# Changing a minibinder against the damage-inducible protein DinB

The target was the damage-inducible protein DinB from Alphaproteobacteria, possibly a single domain of it.

Target sequence: MADLPYFRRLARYNGWANRRLYLACADLSPAEWAAPRAGFFPSLQKTLNHILVGDRVWLSRFEQVELPHRRLDEVPYPEFSALKAAREAEDERIVTYTSGLDSERLEGDLAYRNMAGEFQVTPLRWSLAHFFNHQTHHRGQAHAMLSSTDVKPPSLDMIVFLREELAS

Starting binder: SKYSKYAKKSQVPLLKKYIEKQPISPKAKKVIKKFLKAVEKGDEKKLKELKKEVEDFLDEIPKEYGYYLAKFLKELIEENK

The predicted pose of the binder on its target:
């Protein structure tokens, strides 16, 4: 069941999906970027920041380094250009992590602290599954918010990504 | 704090299980598990006797797999001075 190529493909998909979503979001005016909108989070700005914060927290757990955030509701990059740069850096970090992962590590346990400071132990493979699922969940929320703007939401379907990779 | 110390005590069984899996010496595992047992029981004399030896074994815990384990153990040591 441990499948390093599977998770490495999910890491590449994550980068592909983010590049498409962020390219679309770059066409928003600053007012549209931060505008209050119906959704689980109140704006595109807050939704995209939440995805980044979640990714940084989990990747720091995977890499066994200090957590970079104290709360999951932080908005570290209110400006789009800074957020985009941080997102690109984190996407590269995710690819690097999954590229360096071996089967023995993947089959092992992850020990970490939750946001309340409690010690936790979970199978690493299921933590990675959660990690990529969380990204897709909230990207879908951001994608839906674009429908209330003048910017047409791009396709983020994984099958589109897969067909592109197979053709290359 | 005393509330924080109580919360960490309830996690000792999980730490014991995780420690068994770590690539550290049998001596280190034994000493750390004795320390964790002393935390559970509130055995202040035993905690004082073991804390320096546990601190020395923290260096054996591989950072790549055990950063949070080592940090949690260090906090337990500091809270039970």
């Amino acid at each position: 069941m441990a499948d390093l190529p599977y998770f490495r493909r999910l890491a590449r998909y994550n980068g592909w999906a983010n590049r498409r979503l962020y390219l679309a979001c770059a066409d928003l005016s600053p007012a549209e970027w931060a505008a209050p909108r119906a959704g689980f989070f109140p704006s595109l700005q807050k939704t995209l920041n939440h995805i980044l914060v979640g990714d940084r927290v989990w990747l720091s757990r995977f890499e066994q380094v200090e957590l970079p955030h104290r709360r999951l509701d932080e908005v570290p990059y209110p400006e789009f250009s800074a957020l985009k740069a941080a997102r690109e850096a984190e996407d590269e970090r995710i690819v690097t992590y999954t590229s360096g992962l071996d089967s023995e590590r993947l089959e092992g346990d992850l020990a970490y602290r939750n946001m309340a400071g409690e010690f936790q132990v979970t199978p690493l493979r299921w933590s990675l599954a959660h990690f990529f699922n969380h990204q897709t969940h909230h990207r879908g929320q951001a994608h839906a918010m674009l429908s209330s703007t003048d910017v047409k939401p791009p396709s983020l379907d994984m099958i589109v990504f897969l067909r592109e990779e197979l053709a290359s | 704090s005393k509330y924080s110390k109580y919360a960490k005590k309830s996690q000792v069984p999980l730490l014991k299980k995780y420690i068994e899996k770590q690539p550290i010496s049998p001596k280190a595992k034994k000493v750390i598990k004795k320390f964790l047992k002393a935390v559970e029981k509130g055995d202040e004399k035993k905690l004082k006797e073991l804390k320096k030896e546990v601190e020395d074994f923290l260096d054996e815990i591989p950072k790549e797999y055990g950063y949070y384990l080592a940090k949690f153990l260090k906090e337990l040591i500091e809270e039970n001075k």

All structures and outcomes here came from computational prediction rather than measurement, so real binding may differ.

## Design 1: E64L and Y67E

The binder mutant E64L/Y67E had greatly diminished predicted binding. E64, in a loop, had only grazed the target, while Y67, on helix 4, had packed against target Q64, V65 and E66 and hydrogen-bonded to Q64 and E66. The mutant could not be placed reliably. Trading a ring for a negative charge beside target E66 was a plausible cause, though the changes were not separated.

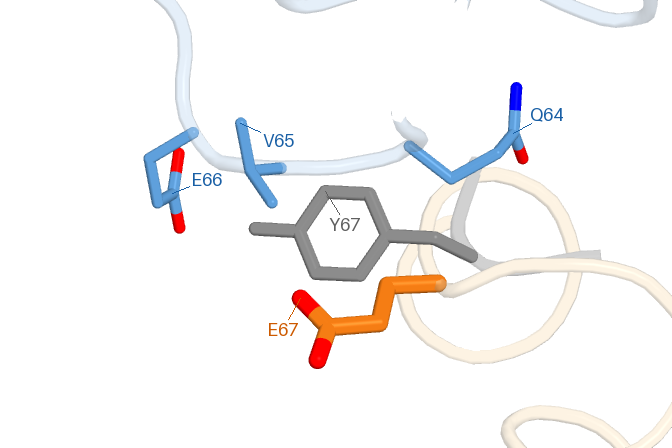
Binder Y67E near target Q64, V65 and E66, with the old side chain gray, the new one orange and target residues blue. In every panel, a dashed line is a polar contact in that particular model; some don't hold up in repeat predictions, and the text doesn't count them.

## Design 2: Y68W

Our calculations indicated that Y68W, on helix 4, disfavored complex formation. The tyrosine had packed against target R61, Q64, A111, Y112 and R113 and hydrogen-bonded to the V65 backbone. Tryptophan kept the A111–R113 contacts, but exchanged R61 and Q64 for E66 and L67 and lost the hydrogen bond. The larger ring apparently fitted less well.

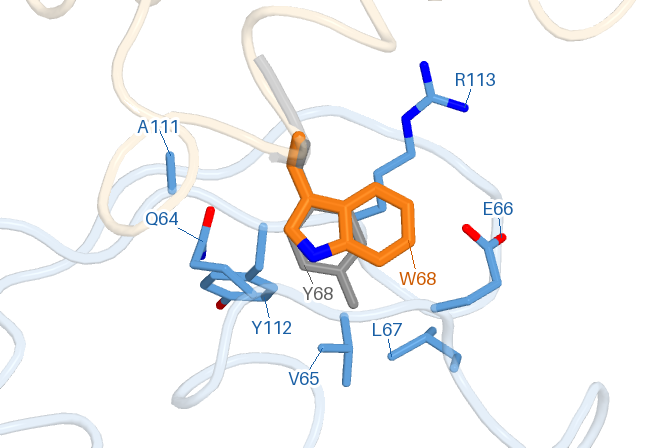
Binder Y68W with target Q64–L67 and A111–R113.

## Design 3: Y67F

The model said Y67F left the interface about as strong as before. Phenylalanine kept the packing on target Q64, V65 and E66 and the backbone hydrogen bond to Q64. Losing the hydroxyl's bond to E66 seemed to cost little, suggesting that the ring mattered more. The starting binder remained the current lead.

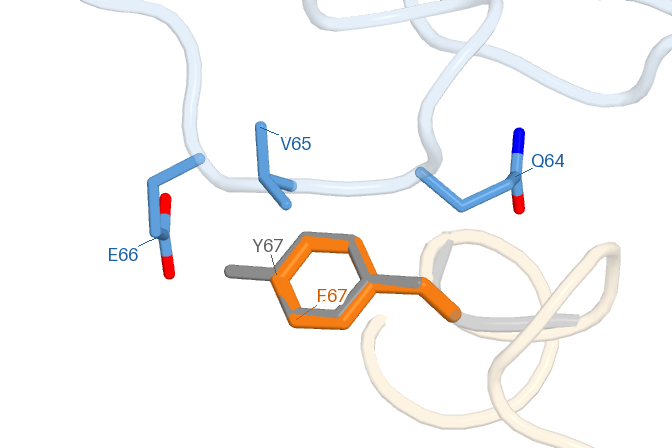
Binder Y67F beside target Q64, V65 and E66.

## Design 4: L15F

Mutant L15F, on helix 1, showed enhanced predicted binding and became the current lead. Leucine had touched only target F119, whereas phenylalanine also reached A111 and V121, probably covering this hydrophobic strand surface more fully.

The pose shifted too. Binder K5 and Q22 gained hydrogen bonds to target R113 and D109, A7 met F119, and K8 no longer sat near the like-charged R113. Binder Q11 lost its packing on target E118, and Y67 its backbone bond to Q64.

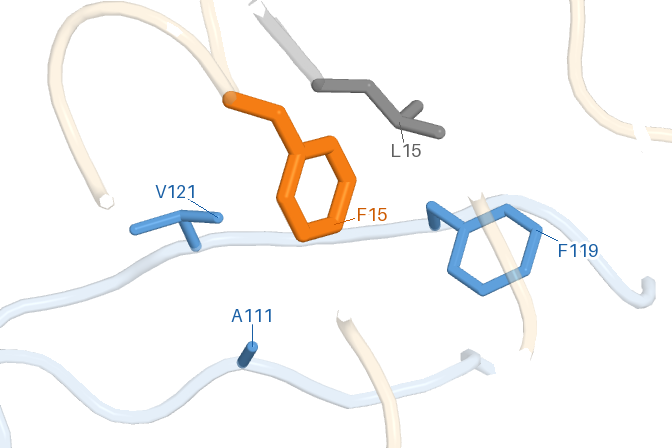
Binder L15F with target A111, F119 and V121.

## Design 5: Y65A

Our calculations indicated that Y65A strongly disfavored complex formation. This loop tyrosine had rested against target R105, while alanine only brushed Q64. The neighboring binder E64 also lost its backbone hydrogen bond to R105. An aromatic face pairs well with arginine, so Y65 may have anchored the whole loop.

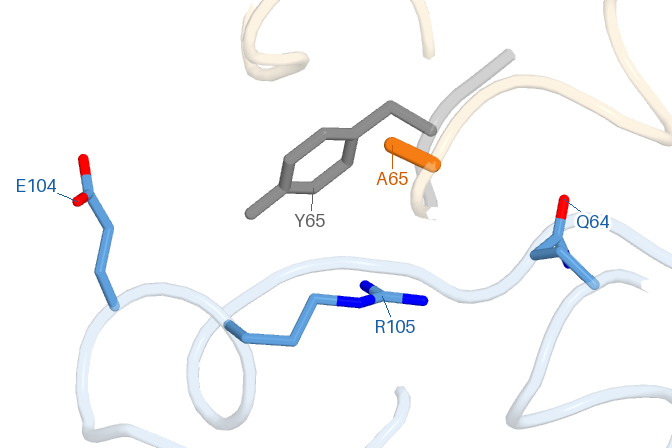
Binder Y65A near target Q64, E104 and R105.

## Design 6: Y67F and Y68A

The model said Y67F with Y68A weakened the interface considerably. F67 kept its packing but lost the hydrogen bond to target E66. Alanine at 68 gained a backbone bond to Q64 but packed only on A111, giving up Y112 and R113. Since Y67F had been neutral in the starting binder, removing the ring at 68 was the likelier cause.

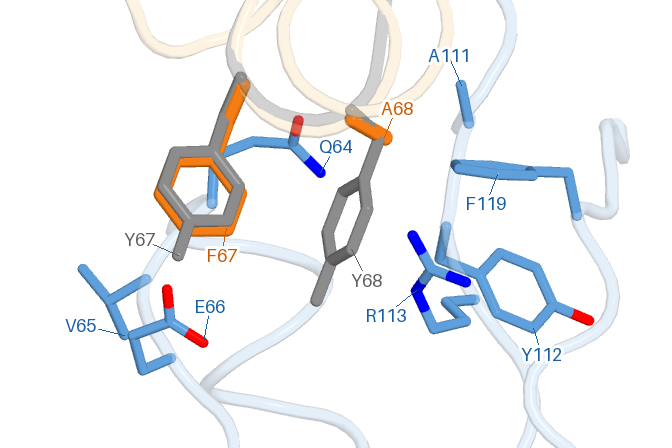
Binder Y68A and Y67F with target Q64–E66, A111–R113 and F119.

## Design 7: A7V

Mutant A7V had sharply diminished predicted binding. In the current lead, this loop alanine lay against target F119, but with valine no dependable pose emerged. A branched side chain may have been too bulky there, although no contacts were available to confirm it.

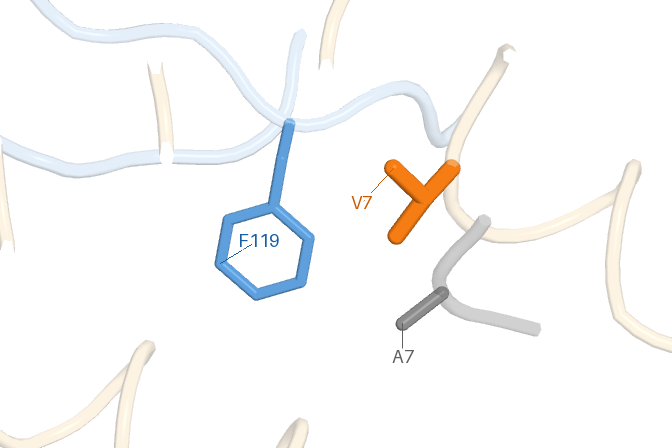
Binder A7V next to target F119.

## Design 8: Y67E and Y68E

Our calculations indicated that Y67E with Y68E heavily disfavored complex formation. Together, the tyrosines had covered target Q64–E66 and A111–R113, and without them the binding mode was uncertain. Two glutamates probably could not replace that ring packing and may have repelled target E66, despite the positive R113 nearby.

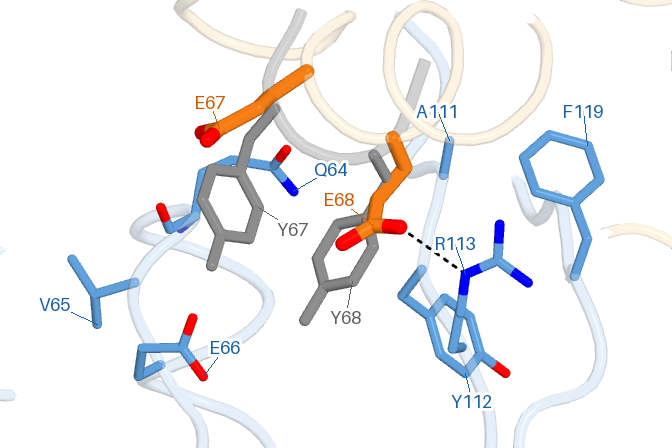
Binder Y68E and Y67E with target Q64–E66, A111–R113 and F119.

## Design 9: A38K

The model said A38K, on helix 2, greatly weakened the interface. Neither residue made consistent contact with the target. Elsewhere, binder Q22 lost its bond to target D109 and K63 its packing on Q64, while Y68 gained hydrogen bonds. These shifts did not clearly explain the result, and lysine may instead have disturbed the binder's own packing.

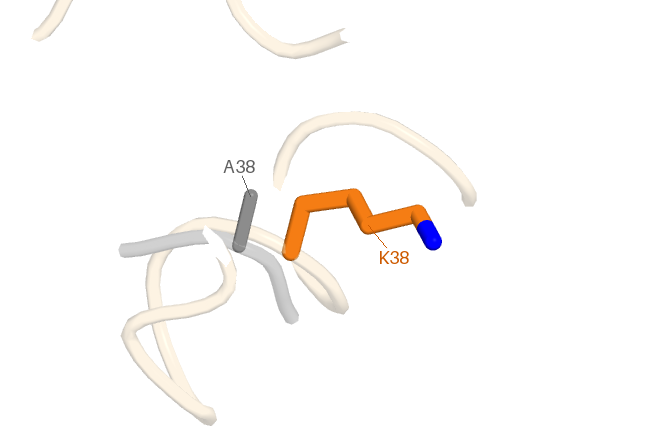
Binder A38K, with no target residue close enough to draw.

## Design 10: F15S and K63V

Predicted binding of mutant F15S/K63V was much diminished. F15 had covered target A111, F119 and V121, and the loop residue K63 had leaned on Q64. The model found no convincing placement for the mutant. A small, polar serine seemed a poor match for that hydrophobic patch, but valine could also have contributed.

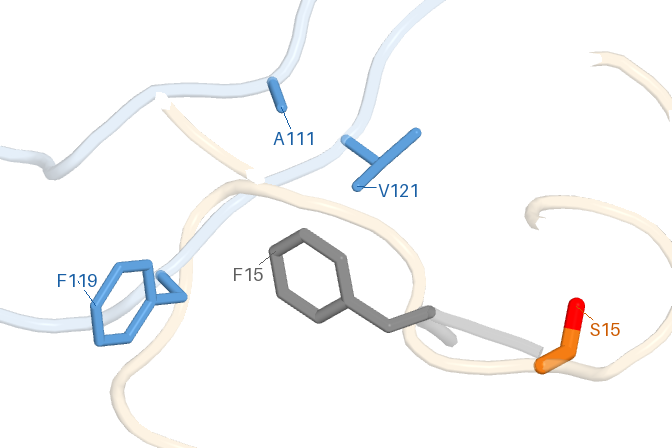
Binder F15S, overlaid on the earlier design's pose, with target A111, F119 and V121.

## Design 11: L14H and K71M

Our calculations indicated that L14H with K71M disfavored complex formation. On helix 1, histidine kept leucine's contact with target V121 but lost Q120. On helix 4, methionine stayed on target F119 and reached R113, but could not form lysine's salt bridge to E66. Either loss might have mattered, as might the hydrogen bonds lost at binder K5 and Q22.

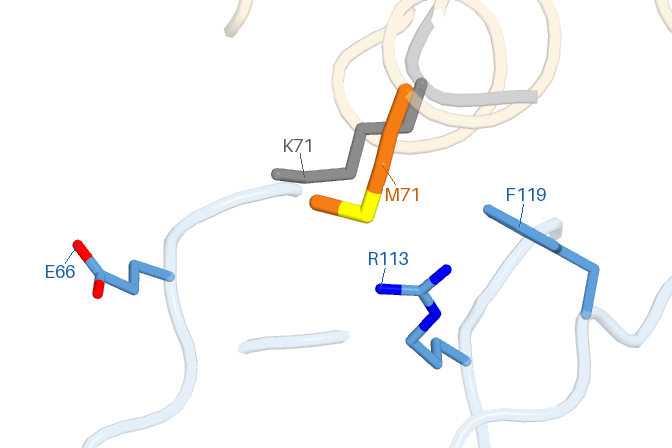
Binder K71M with target E66, R113 and F119.

## Design 12: K5A and Q22N

The model said the loop changes K5A and Q22N left interface strength roughly intact. Position 5 lost its backbone hydrogen bond to target R113 and only skimmed G117. The shorter asparagine at 22 kept the bond to the target D109 backbone and added further hydrogen bonding and packing with that residue. A gain and a loss may have canceled, and the L15F binder stayed the current lead.

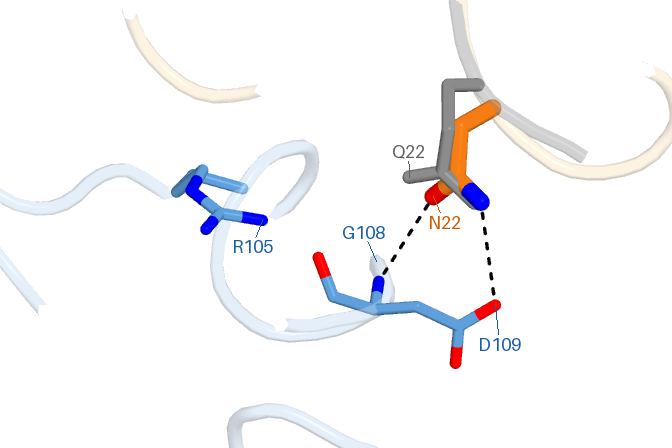
Binder Q22N near target R105, G108 and D109.

## Design 13: Q22N and Y67F

Mutant Q22N/Y67F showed enhanced predicted binding and became the current lead, with L15F retained. N22 again engaged target D109 more closely, while F67 packed on Q64–E66 without the hydrogen bond to E66. Binder A7 lost contact with target F119, and F15 with A111. The added D109 contacts offered a reasonable explanation, but neither change was tried alone on this background, so the credit belonged to the pair.

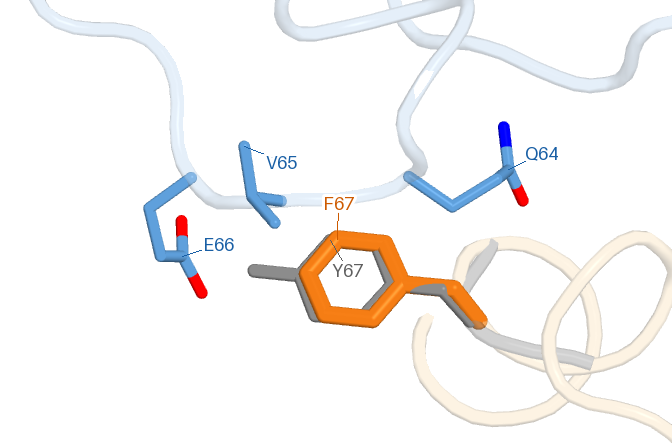
Binder Y67F against target Q64, V65 and E66.

## Design 14: Y68W

Our calculations indicated that Y68W disfavored complex formation relative to the current lead. Tryptophan kept target A111–R113 and gained L67 and a backbone bond to Q64, but lost tyrosine's packing on Q64 and F119. As in design 2, the bigger ring seemed to sit differently, and contacts regained by binder A7 and F15 did not compensate.

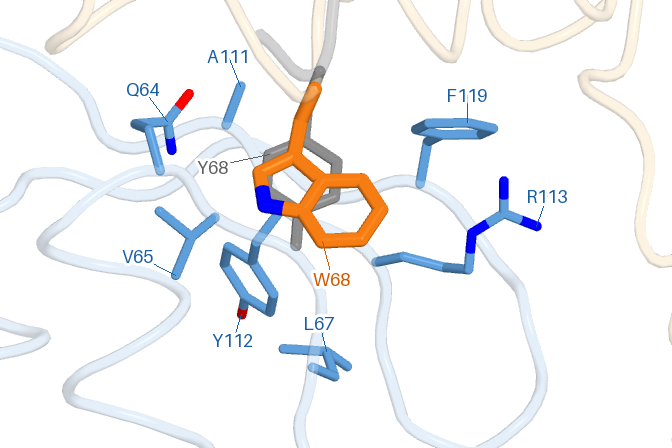
Binder Y68W with target Q64, V65, L67, A111–R113 and F119.

## Design 15: K63A

The model said K63A weakened the interface. Lysine had packed against target Q64, which alanine could hardly reach. Binder F15 regained target A111, yet the net loss suggested that a long side chain was useful at this loop position.

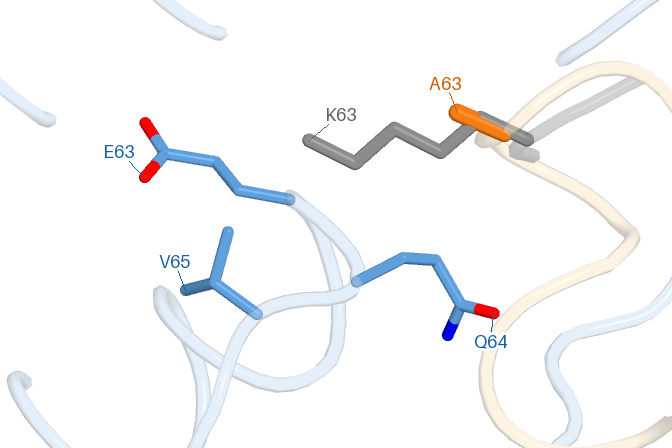
Binder K63A near target E63, Q64 and V65.

## Design 16: F15L and Y68W

Mutant F15L/Y68W had diminished predicted binding. Leucine touched target F119, as phenylalanine did in the current lead. Tryptophan gave up target Q64 and F119 for E66 and L67, and binder K71 also left F119. Y68W alone had already been unfavorable, so the cost of returning to leucine was unclear.

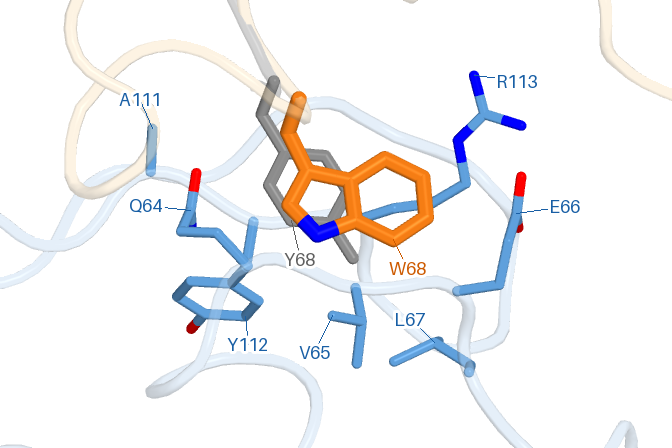
Binder Y68W with target Q64–L67 and A111–R113.

## What the predictions favor for DinB

The best binder was design 13, carrying L15F, Q22N and Y67F. It had a confidently modelled interface and was predicted to bind far better than the starting binder.

Its sequence: SKYSKYAKKSQVPLFKKYIEKNPISPKAKKVIKKFLKAVEKGDEKKLKELKKEVEDFLDEIPKEYGFYLAKFLKELIEENK

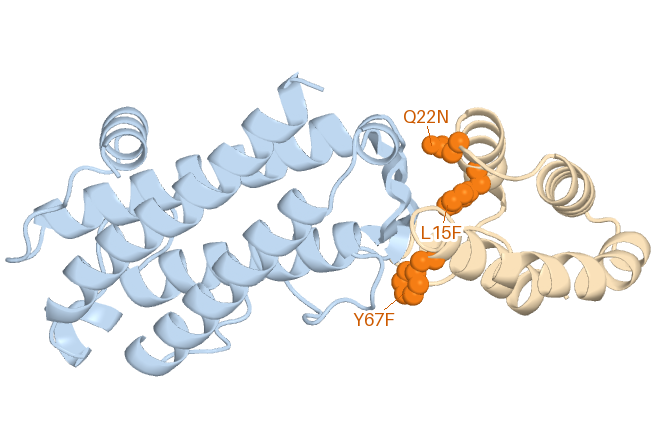
The whole complex, with the target pale blue, the binder pale orange and side chains that differ from the start as orange spheres.

The predictions favored aromatic side chains at four binder positions: phenylalanine at 15 against target F119, tyrosine at 65 against R105, phenylalanine or tyrosine at 67 along Q64–E66, and tyrosine at 68 between Q64 and the A111–R113 strand. Binder Q11, L14, Y18 and F72 completed the packing on the target's strands.

Around this core, the best design placed asparagine at 22 beside target D109 and a long lysine at 63 against Q64. Binder K21, K71 and E75 formed salt bridges with target D109, E66 and R113, though none was tested alone.

The predictions argued against tryptophan at 68, alanine at 63 or 65, valine at 7, and lysine at 38, even though that position lay outside the interface. Glutamate at 67 or 68, alanine at 68, serine at 15 and the L14H/K71M pair also looked best avoided, although that evidence came only from combined changes.